# Minibinder design review: mycothiol acetyltransferase

The target is mycothiol acetyltransferase from Halomonas.

Target sequence: MIERVPVTVRWASLDDAAGIARVHVRAWRVAYRDILLWDYLESLSVTQQKRLWQDRLMHGETRVVVAEGDGRVVGFCAWGPCRDTDTVPHQIEIYTLYLDPAYWSCGVGRHLWQHALTEIRQDSPSHISLWVLTANERALRFYRAAGFACDPGSQTSFELGGVTLGEVRLVGTPEELWRGSFPA

Starting binder sequence: MSERMREFLRLLRRARRENGGAPITFEEAERAFDEYVEYVRREDPSFFEMEDDEFADELFQVILIELGDYPPHLLAKIFEKVLERFRELR

Structure prediction before any mutation:
């Protein structure tokens, strides 16, 4: 059993854009180090990602919660309308769920997800989905434990940065995800 | 990132804002690129002398900056679509 690190999860504000950007870049560089080429990981910029997140927080339909620990943003979850073309109305997509690598495997990801799911359920979506690289076993284990299942036939193969990658869509209903995320 | 590619980045951001921050479609990325082409025809016609590999490298930087929260397979599709458009316009 991993001991839970005390964090507070809350709605993001515009002032959180820098912290979100820092977590985004750090999480990408560590999580994808063995999956994507280094040149692509190095091209990410915290300054440029801050501008992206400022825009999404100000103008978008993207909903964002942050996990705050040790006086800083240590994780975030962002979601909104599903971007896939083969979806039904009222489907929600999890765009990102990232943690500062220092906070992996200590309960923060579960806490952040539990809070996000509580908020998502208030919108009564029919389904919740997300995409995961097939090589990312840690993410796959996390989401399957939360109640997500592989969407049959969704697995795709593609080239990025000279590397062939695989991605798969995971899907769950609010009820399935609640059971997985809030076990008795 | 080159000064001209900063203009493409600005056009992608504007397209997203006009959609209320919704994710950019292939069609919107193509329109932003077409508008960018009009800009570079006026401001830097040497753009069309750029080698495919050089353009691809700059394009990828723009895609990661603006669309870095997209699933990688969508990044790849948008990248390929805009690169095809560049080749058609040369």
């Amino acid at each position: 059993m991993i001991e839970r690190v005390p964090v507070t999860v809350r709605w993001a504000s515009l002032d959180d854009a820098a912290g979100i950007a820092r977590v985004h870049v750090r999480a990408w560089r560590v999580a994808y180090r063995d999956i994507l080429l280094w040149d692509y990981l190095e091209s990410l910029s915290v300054t440029q990602q801050k501008r992206l997140w400022q825009d999404r927080l100000m103008h978008g339909e993207t909903r964002v919660v942050v996990a705050e620990g040790d006086g800083r943003v240590v994780g975030f979850c962002a979601w909104g309308p599903c971007r896939d073309t083969d979806t039904v109305p009222h489907q929600i997509e999890i765009y990102t769920l990232y943690l500062d690598p220092a906070y992996w495997s200590c309960g923060v990801g579960r806490h952040l997800w539990q809070h996000a799911l509580t908020e998502i359920r208030q919108d009564s979506p029919s389904h919740i989905s997300l995409w995961v690289l097939t090589a990312n076993e840690r993410a796959l284990r996390f989401y399957r434990a939360a109640g997500f299942a592989c969407d049959p036939g969704s697995q795709t193969s593609f080239e990025l940065g000279g590397v062939t990658l695989g991605e798969v869509r995971l899907v769950g209903t609010p009820e399935e995800l609640w059971r997985g995320s809030f076990p008795a | 990132m080159s000064e001209r590619m900063r203009e493409f980045l600005r056009l992608l951001r504007r397209a997203r804002r006009e959609n209320g921050g919704a994710p950019i479609t292939f069609e919107e990325a193509e329109r932003a690129f077409d508008e960018y082409v009009e800009y570079v025809r006026r401001e830097d016609p040497s753009f069309f002398e750029m080698e495919d590999d050089e353009f691809a490298d700059e394009l990828f930087q723009v895609i990661l900056i603006e669309l870095g929260d997209y699933p990688p397979h969508l990044l790849a599709k948008i990248f390929e679509k805009v690169l095809e458009r560049f080749r058609e316009l040369r």

Nothing here has been assayed; all structures and effects on binding are a model's predictions.

## Pro72→Phe

Binder Pro72, in helix 5, rests against target Leu133, Phe158 and Glu167. With phenylalanine here, predicted affinity increases greatly. The ring keeps those partners and reaches target Trp28, Tyr32, Leu36 and Leu160, while its backbone hydrogen-bonds to Glu167. It probably fills a hydrophobic pocket that proline leaves mostly empty. This mutant becomes the parent sequence, which is replaced only when a mutant outranks it.

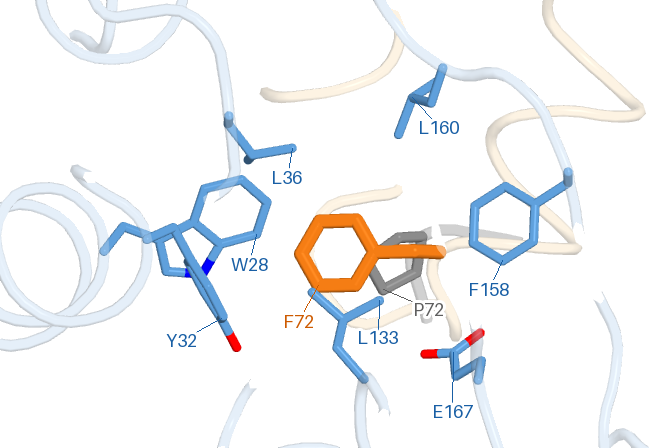
Pro72→Phe, with the old side chain gray, the new one orange and target residues, including Trp28, Tyr32 and Phe158, blue. Here and below, any dashes link polar atoms that lie close in one sampled model; some don't hold up in repeat predictions, and the text doesn't count them.

## His73→Leu

Binder His73 lies against target Trp131, Thr156 and Phe158 and hydrogen-bonds to Glu167. The leucine mutant scores below the parent. The packing and a backbone bond to Glu167 survive, but the side-chain hydrogen bond is lost, which likely accounts for the drop.

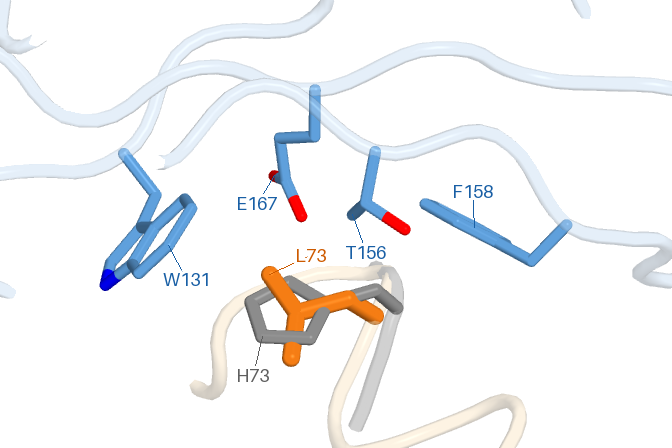
His73→Leu beside target Trp131, Thr156, Phe158 and Glu167.

## Phe72→Tyr

This edit adds a hydroxyl to the binder ring in the hydrophobic pocket. The calculation disfavors it. Tyrosine hydrogen-bonds to target Trp28 but loses Tyr32 and Leu36, suggesting that accommodating the hydroxyl spoils the ring's fit.

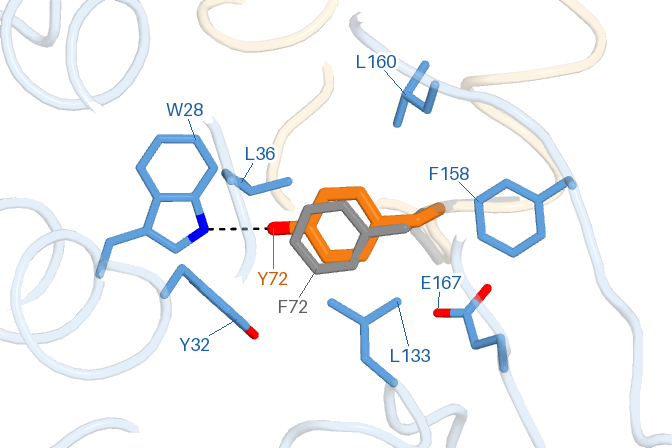
Phe72→Tyr among target Trp28, Tyr32, Leu36 and Phe158.

## Arg16→Ile

Binder Arg16, in helix 1, sits near the like charges of target Arg56 and Arg83. Isoleucine leaves predicted affinity essentially unchanged. It only grazes Arg56, and a few contacts elsewhere lapse, perhaps offsetting any relief from repulsion.

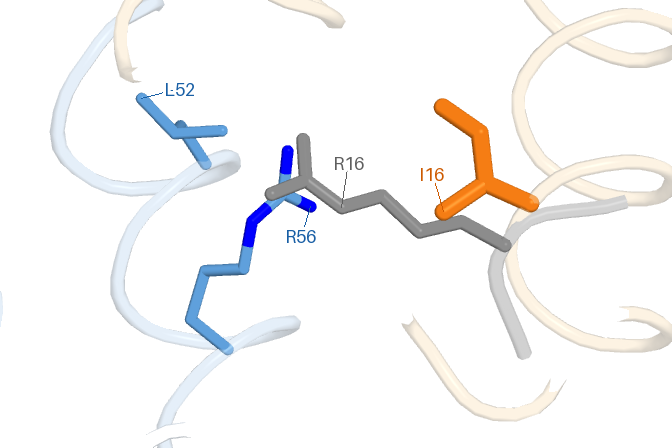
Arg16→Ile near target Leu52 and Arg56.

## Gln61→Asn + Pro71→Phe

Binder Gln61 brushes target Ser43, and Pro71, in the loop before helix 5, leans on target Trp131. The double mutant ranks far lower. Asn61 hydrogen-bonds to Ser43 and Phe71 adds target Arg83 and Glu93, but binder Asp69 loses a salt bridge to Arg83. A bulky ring in place of proline may distort the loop, though neither edit is isolated.

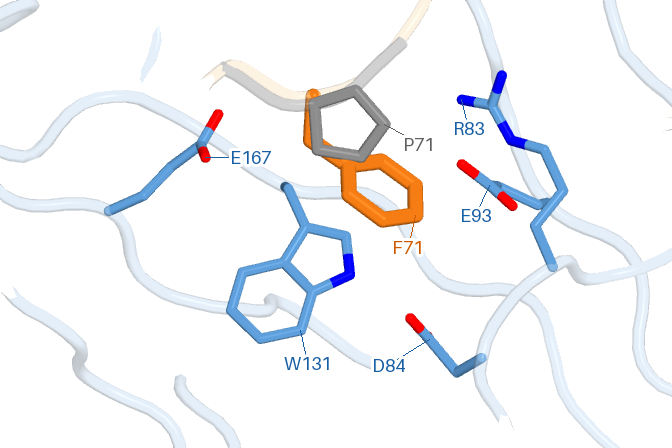
Pro71→Phe with target Arg83, Glu93 and Trp131.

## Arg16→Lys + Gly21→Ser

Binder Arg16 faces target Arg56 and Arg83, while the binder's loop residue Gly21 has no stable partner. The pair scores level with the parent. Lys16 still holds a positive charge near Arg56, and Ser21 meets target Pro81, a gain possibly cancelled by contacts lost at binder Arg17 and Ile65.

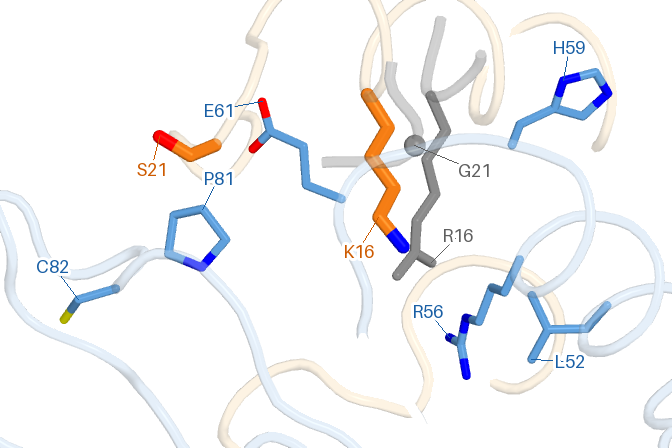
Arg16→Lys + Gly21→Ser with target Arg56, His59 and Pro81.

## Phe60→Leu

Binder Phe60, in helix 4, contacts target Tyr40 and Leu160. The calculation is indifferent to leucine, and the parent stays. The smaller side chain reaches both partners, so the aromatic ring appears dispensable.

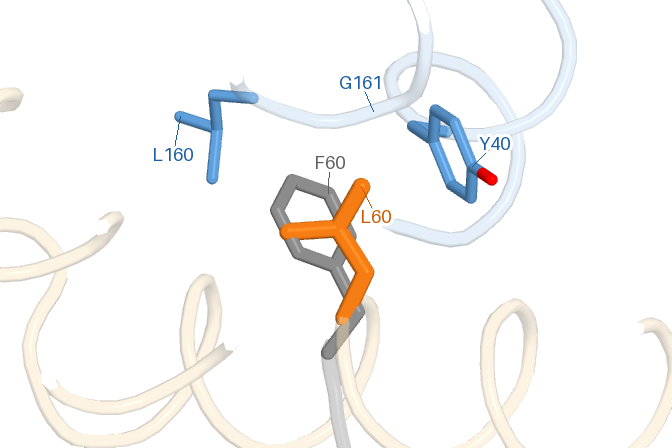
Phe60→Leu beside target Tyr40 and Leu160.

## Phe72→Ser + Ala76→Arg

Binder Phe72 fills the pocket, and Ala76, a turn along, sits against target Phe158 and Leu160. Predicted affinity decreases sharply. The model cannot place this binder reliably, so there are no contacts to interpret. Emptying the pocket and crowding a charge against a nonpolar surface are both plausible causes.

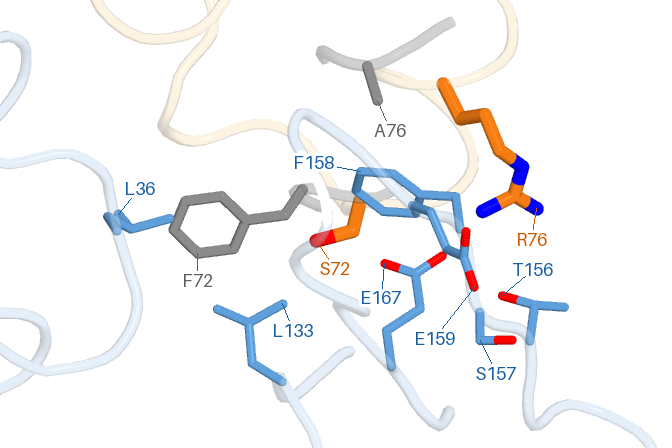
Phe72→Ser + Ala76→Arg with target Leu133, Phe158 and Glu167.

## Glu66→Arg + Phe72→Arg

Binder Glu66 skims target Leu52 and Arg56, whereas Phe72 is surrounded by the pocket. With arginine at both, the mutant ranks lower. Arg66 remains peripheral. Arg72 forms a salt bridge with target Glu167 and a hydrogen bond to the Trp131 backbone, but gives up Trp28, Tyr32 and Leu36. The polar bonds may not repay the lost packing, although Arg66 could also contribute.

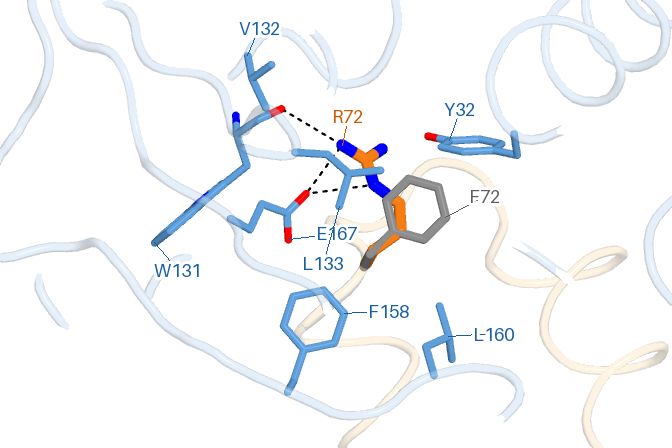
Phe72→Arg among target Trp131, Leu133, Phe158 and Glu167.

## Phe60→Leu + Glu66→Gln

Binder Phe60 lies on target Tyr40 and Leu160, and Glu66 is at the fringe of target Leu52 and Arg56. This combination is favored by the calculation, and both edits enter the parent sequence. Each position keeps its partners. Since Leu60 alone is neutral, Gln66 seems responsible, by itself or together with Leu60, but the contacts do not show why.

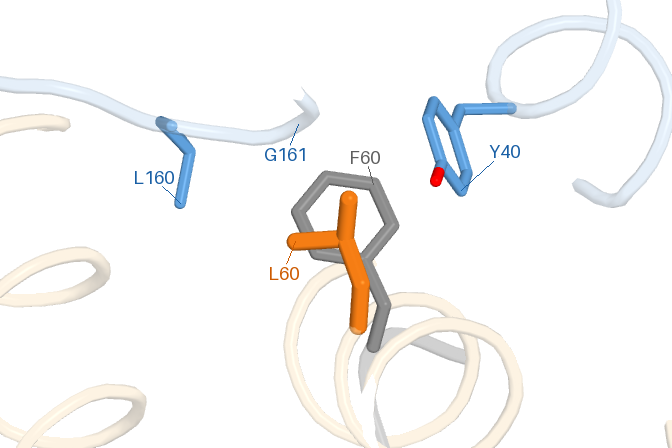
Phe60→Leu near target Tyr40, Leu160 and Gly161.

## Arg14→Lys + Phe33→Ala

Neither binder Arg14, in helix 1, nor Phe33, in helix 2, steadily touches the target. The mutant scores below the parent. The replacements make no lasting contact either, while binder Leu9 and Arg17 part from target Gln48 and His59, respectively. Removing the large ring may loosen the binder's fold.

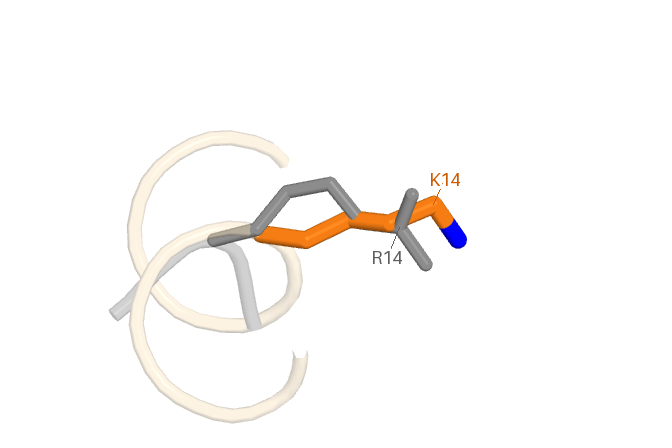
Arg14→Lys, with no target residue close enough to draw.

## Asp69→Arg

The binder's loop residue Asp69 forms a salt bridge with target Arg56 and a backbone hydrogen bond with Arg83. Reversing its charge is strongly disfavored by the calculation. The backbone bond persists, but Arg69 now presses a positive charge against Arg56, most likely turning attraction into repulsion.

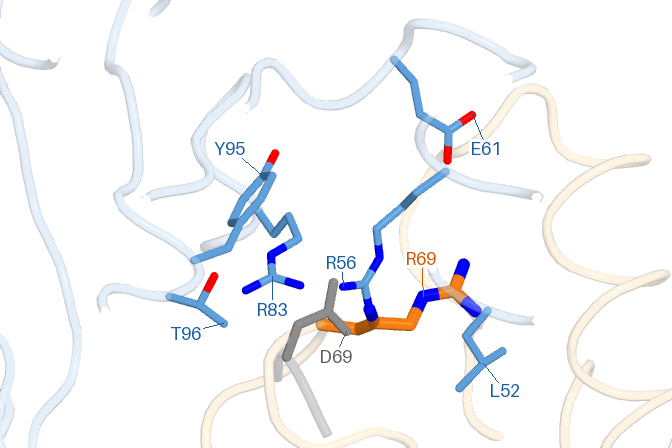
Asp69→Arg near target Arg56 and Arg83.

## Arg16→Trp + Phe72→Met

Binder Arg16 neighbors target Arg56 and Arg83, and binder Phe72 occupies the pocket. Predicted affinity hardly moves, and neither edit is kept. Trp16 spreads over target Asp55, Arg56 and His59, while Met72 retains the ring's partners. Methionine seems a workable pocket filler, though opposing effects of the two edits could be cancelling.

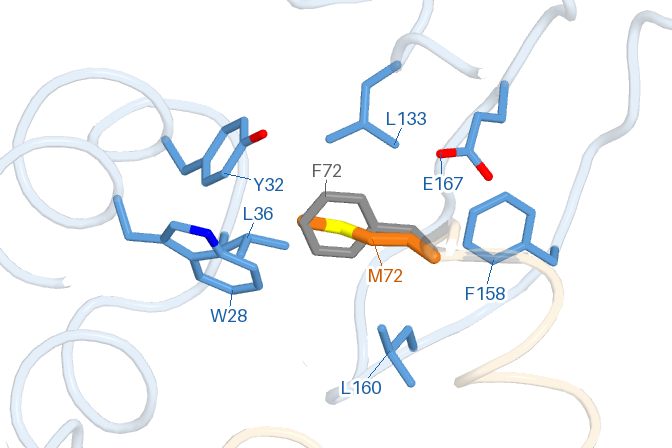
Phe72→Met among target Trp28, Tyr32, Leu36 and Leu133.

## Leu67→Tyr + Leu75→Ile

Binder Leu67, in helix 4, has no regular target partner, and Leu75, in helix 5, just reaches target Leu160. The mutant ranks higher and becomes the parent sequence. Ile75 settles against Leu160, while Tyr67 stays off the interface. Binder Gln61 gains target Tyr40, and binder Ile65 shifts from target Gln48 to Leu44. Closer hydrophobic packing may explain the gain, but the credit cannot be divided between the edits.

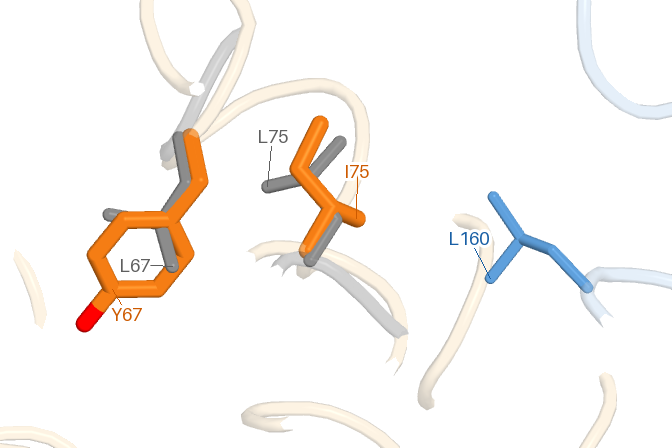
Leu67→Tyr + Leu75→Ile with target Leu160.

## Asp57→Asn + Phe79→Glu

Binder Asp57 hydrogen-bonds to target Tyr40, while binder Phe79 makes no consistent target contact. Predicted affinity decreases with these edits. Asn57 loses the bond, and Glu79 hovers near target Glu159, Leu160 and Gly161. The cost could come from the weaker hydrogen-bond acceptor or from exchanging a hydrophobic ring for a charge.

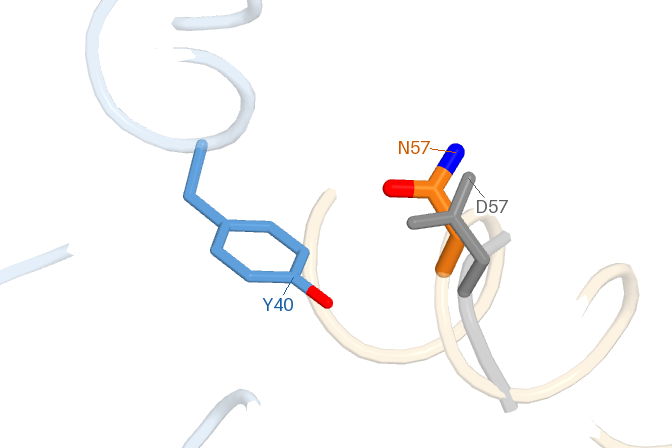
Asp57→Asn beside target Tyr40.

## Arg13→Glu + Gln61→Asn

Binder Arg13 lies along target Arg51 and Leu52 and pairs with Asp55; binder Gln61 touches target Tyr40 and Ser43. The result scores below the parent. Glu13 forms its salt bridge with Arg51 instead, and Asn61 hydrogen-bonds to Ser43 but leaves Tyr40. Both mutants containing Asn61 rank lower, so the charge reversal may not be the cause.

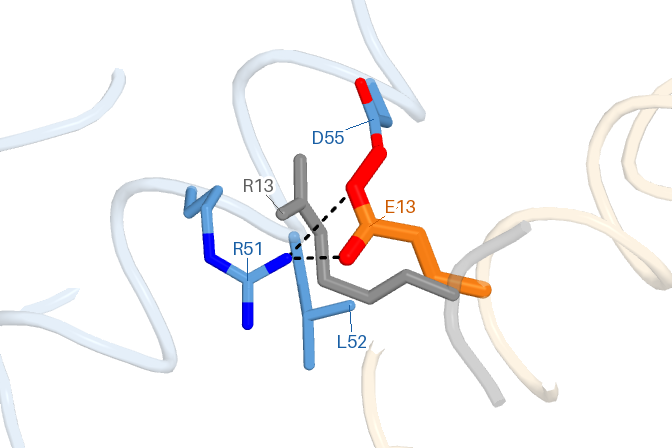
Arg13→Glu with target Arg51, Leu52 and Asp55.

## Phe48→Glu

Binder Phe48, in helix 3, lies outside the interface. Glutamate here is disfavored by the calculation. No target contact changes, so any explanation is tentative, but the charge may disturb packing within the binder.

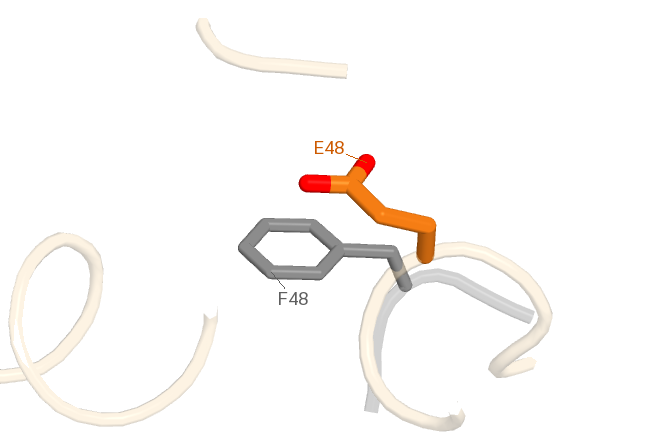
Phe48→Glu, with no target residue in drawing range.

## Arg14→Lys + Phe86→Tyr

Binder Arg14 and Phe86, the latter in helix 5, both lack stable target contacts. The mutant ranks alongside the parent and is not adopted. Neither new residue engages the target. Lys14 thus looks tolerated, pointing to Phe33→Ala as the likelier liability in the earlier pairing.

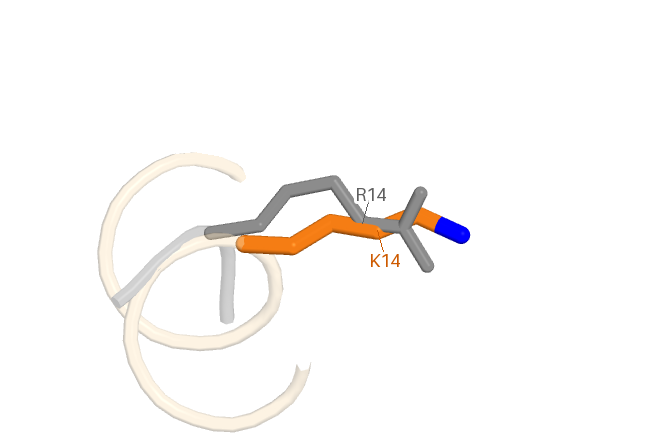
Arg14→Lys, too far from the target for any of its residues to appear.

## The final design

The best design carries Phe60→Leu + Glu66→Gln + Leu67→Tyr + Pro72→Phe + Leu75→Ile. It ranks far higher than the start, and its interface is predicted with confidence.

Final sequence: MSERMREFLRLLRRARRENGGAPITFEEAERAFDEYVEYVRREDPSFFEMEDDEFADELLQVILIQYGDYPFHLIAKIFEKVLERFRELR

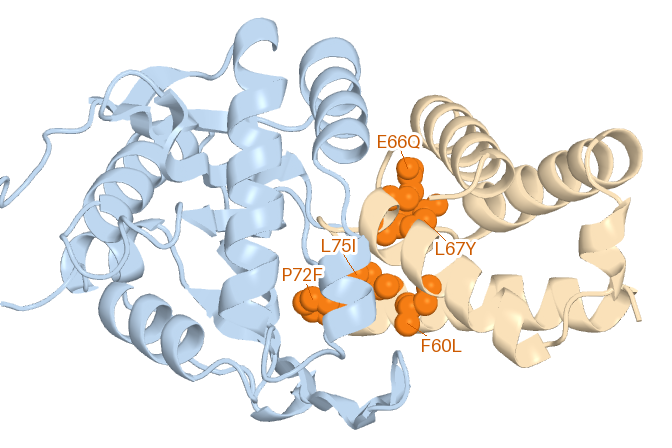
The final complex, with the target pale blue, the binder pale orange and side chains that differ from the start as orange spheres.

## What the target wants from a binder

The predictions favor a large nonpolar side chain at binder position 72, reaching target Trp28, Tyr32, Leu36, Leu133 and Phe158. Phenylalanine has the clearest support, and methionine may serve. Nearby, they favor specific polar partners: binder His73 for target Glu167, and binder Asp69 for target Arg56 and Arg83.

Around target Tyr40 and Leu160, binder position 60 accepts leucine or phenylalanine. Binder Gln66, Tyr67 and Ile75 are supported only through paired edits, as is retaining Arg13, Asp57, Gln61, Pro71 and Ala76. Binder position 16 appears permissive.

The calculations argue against polar or charged groups at position 72, positive charge at 69 and loss of the side-chain hydrogen bond at 73. They also favor keeping binder Phe48 and probably Phe33, which may support the fold without touching the target.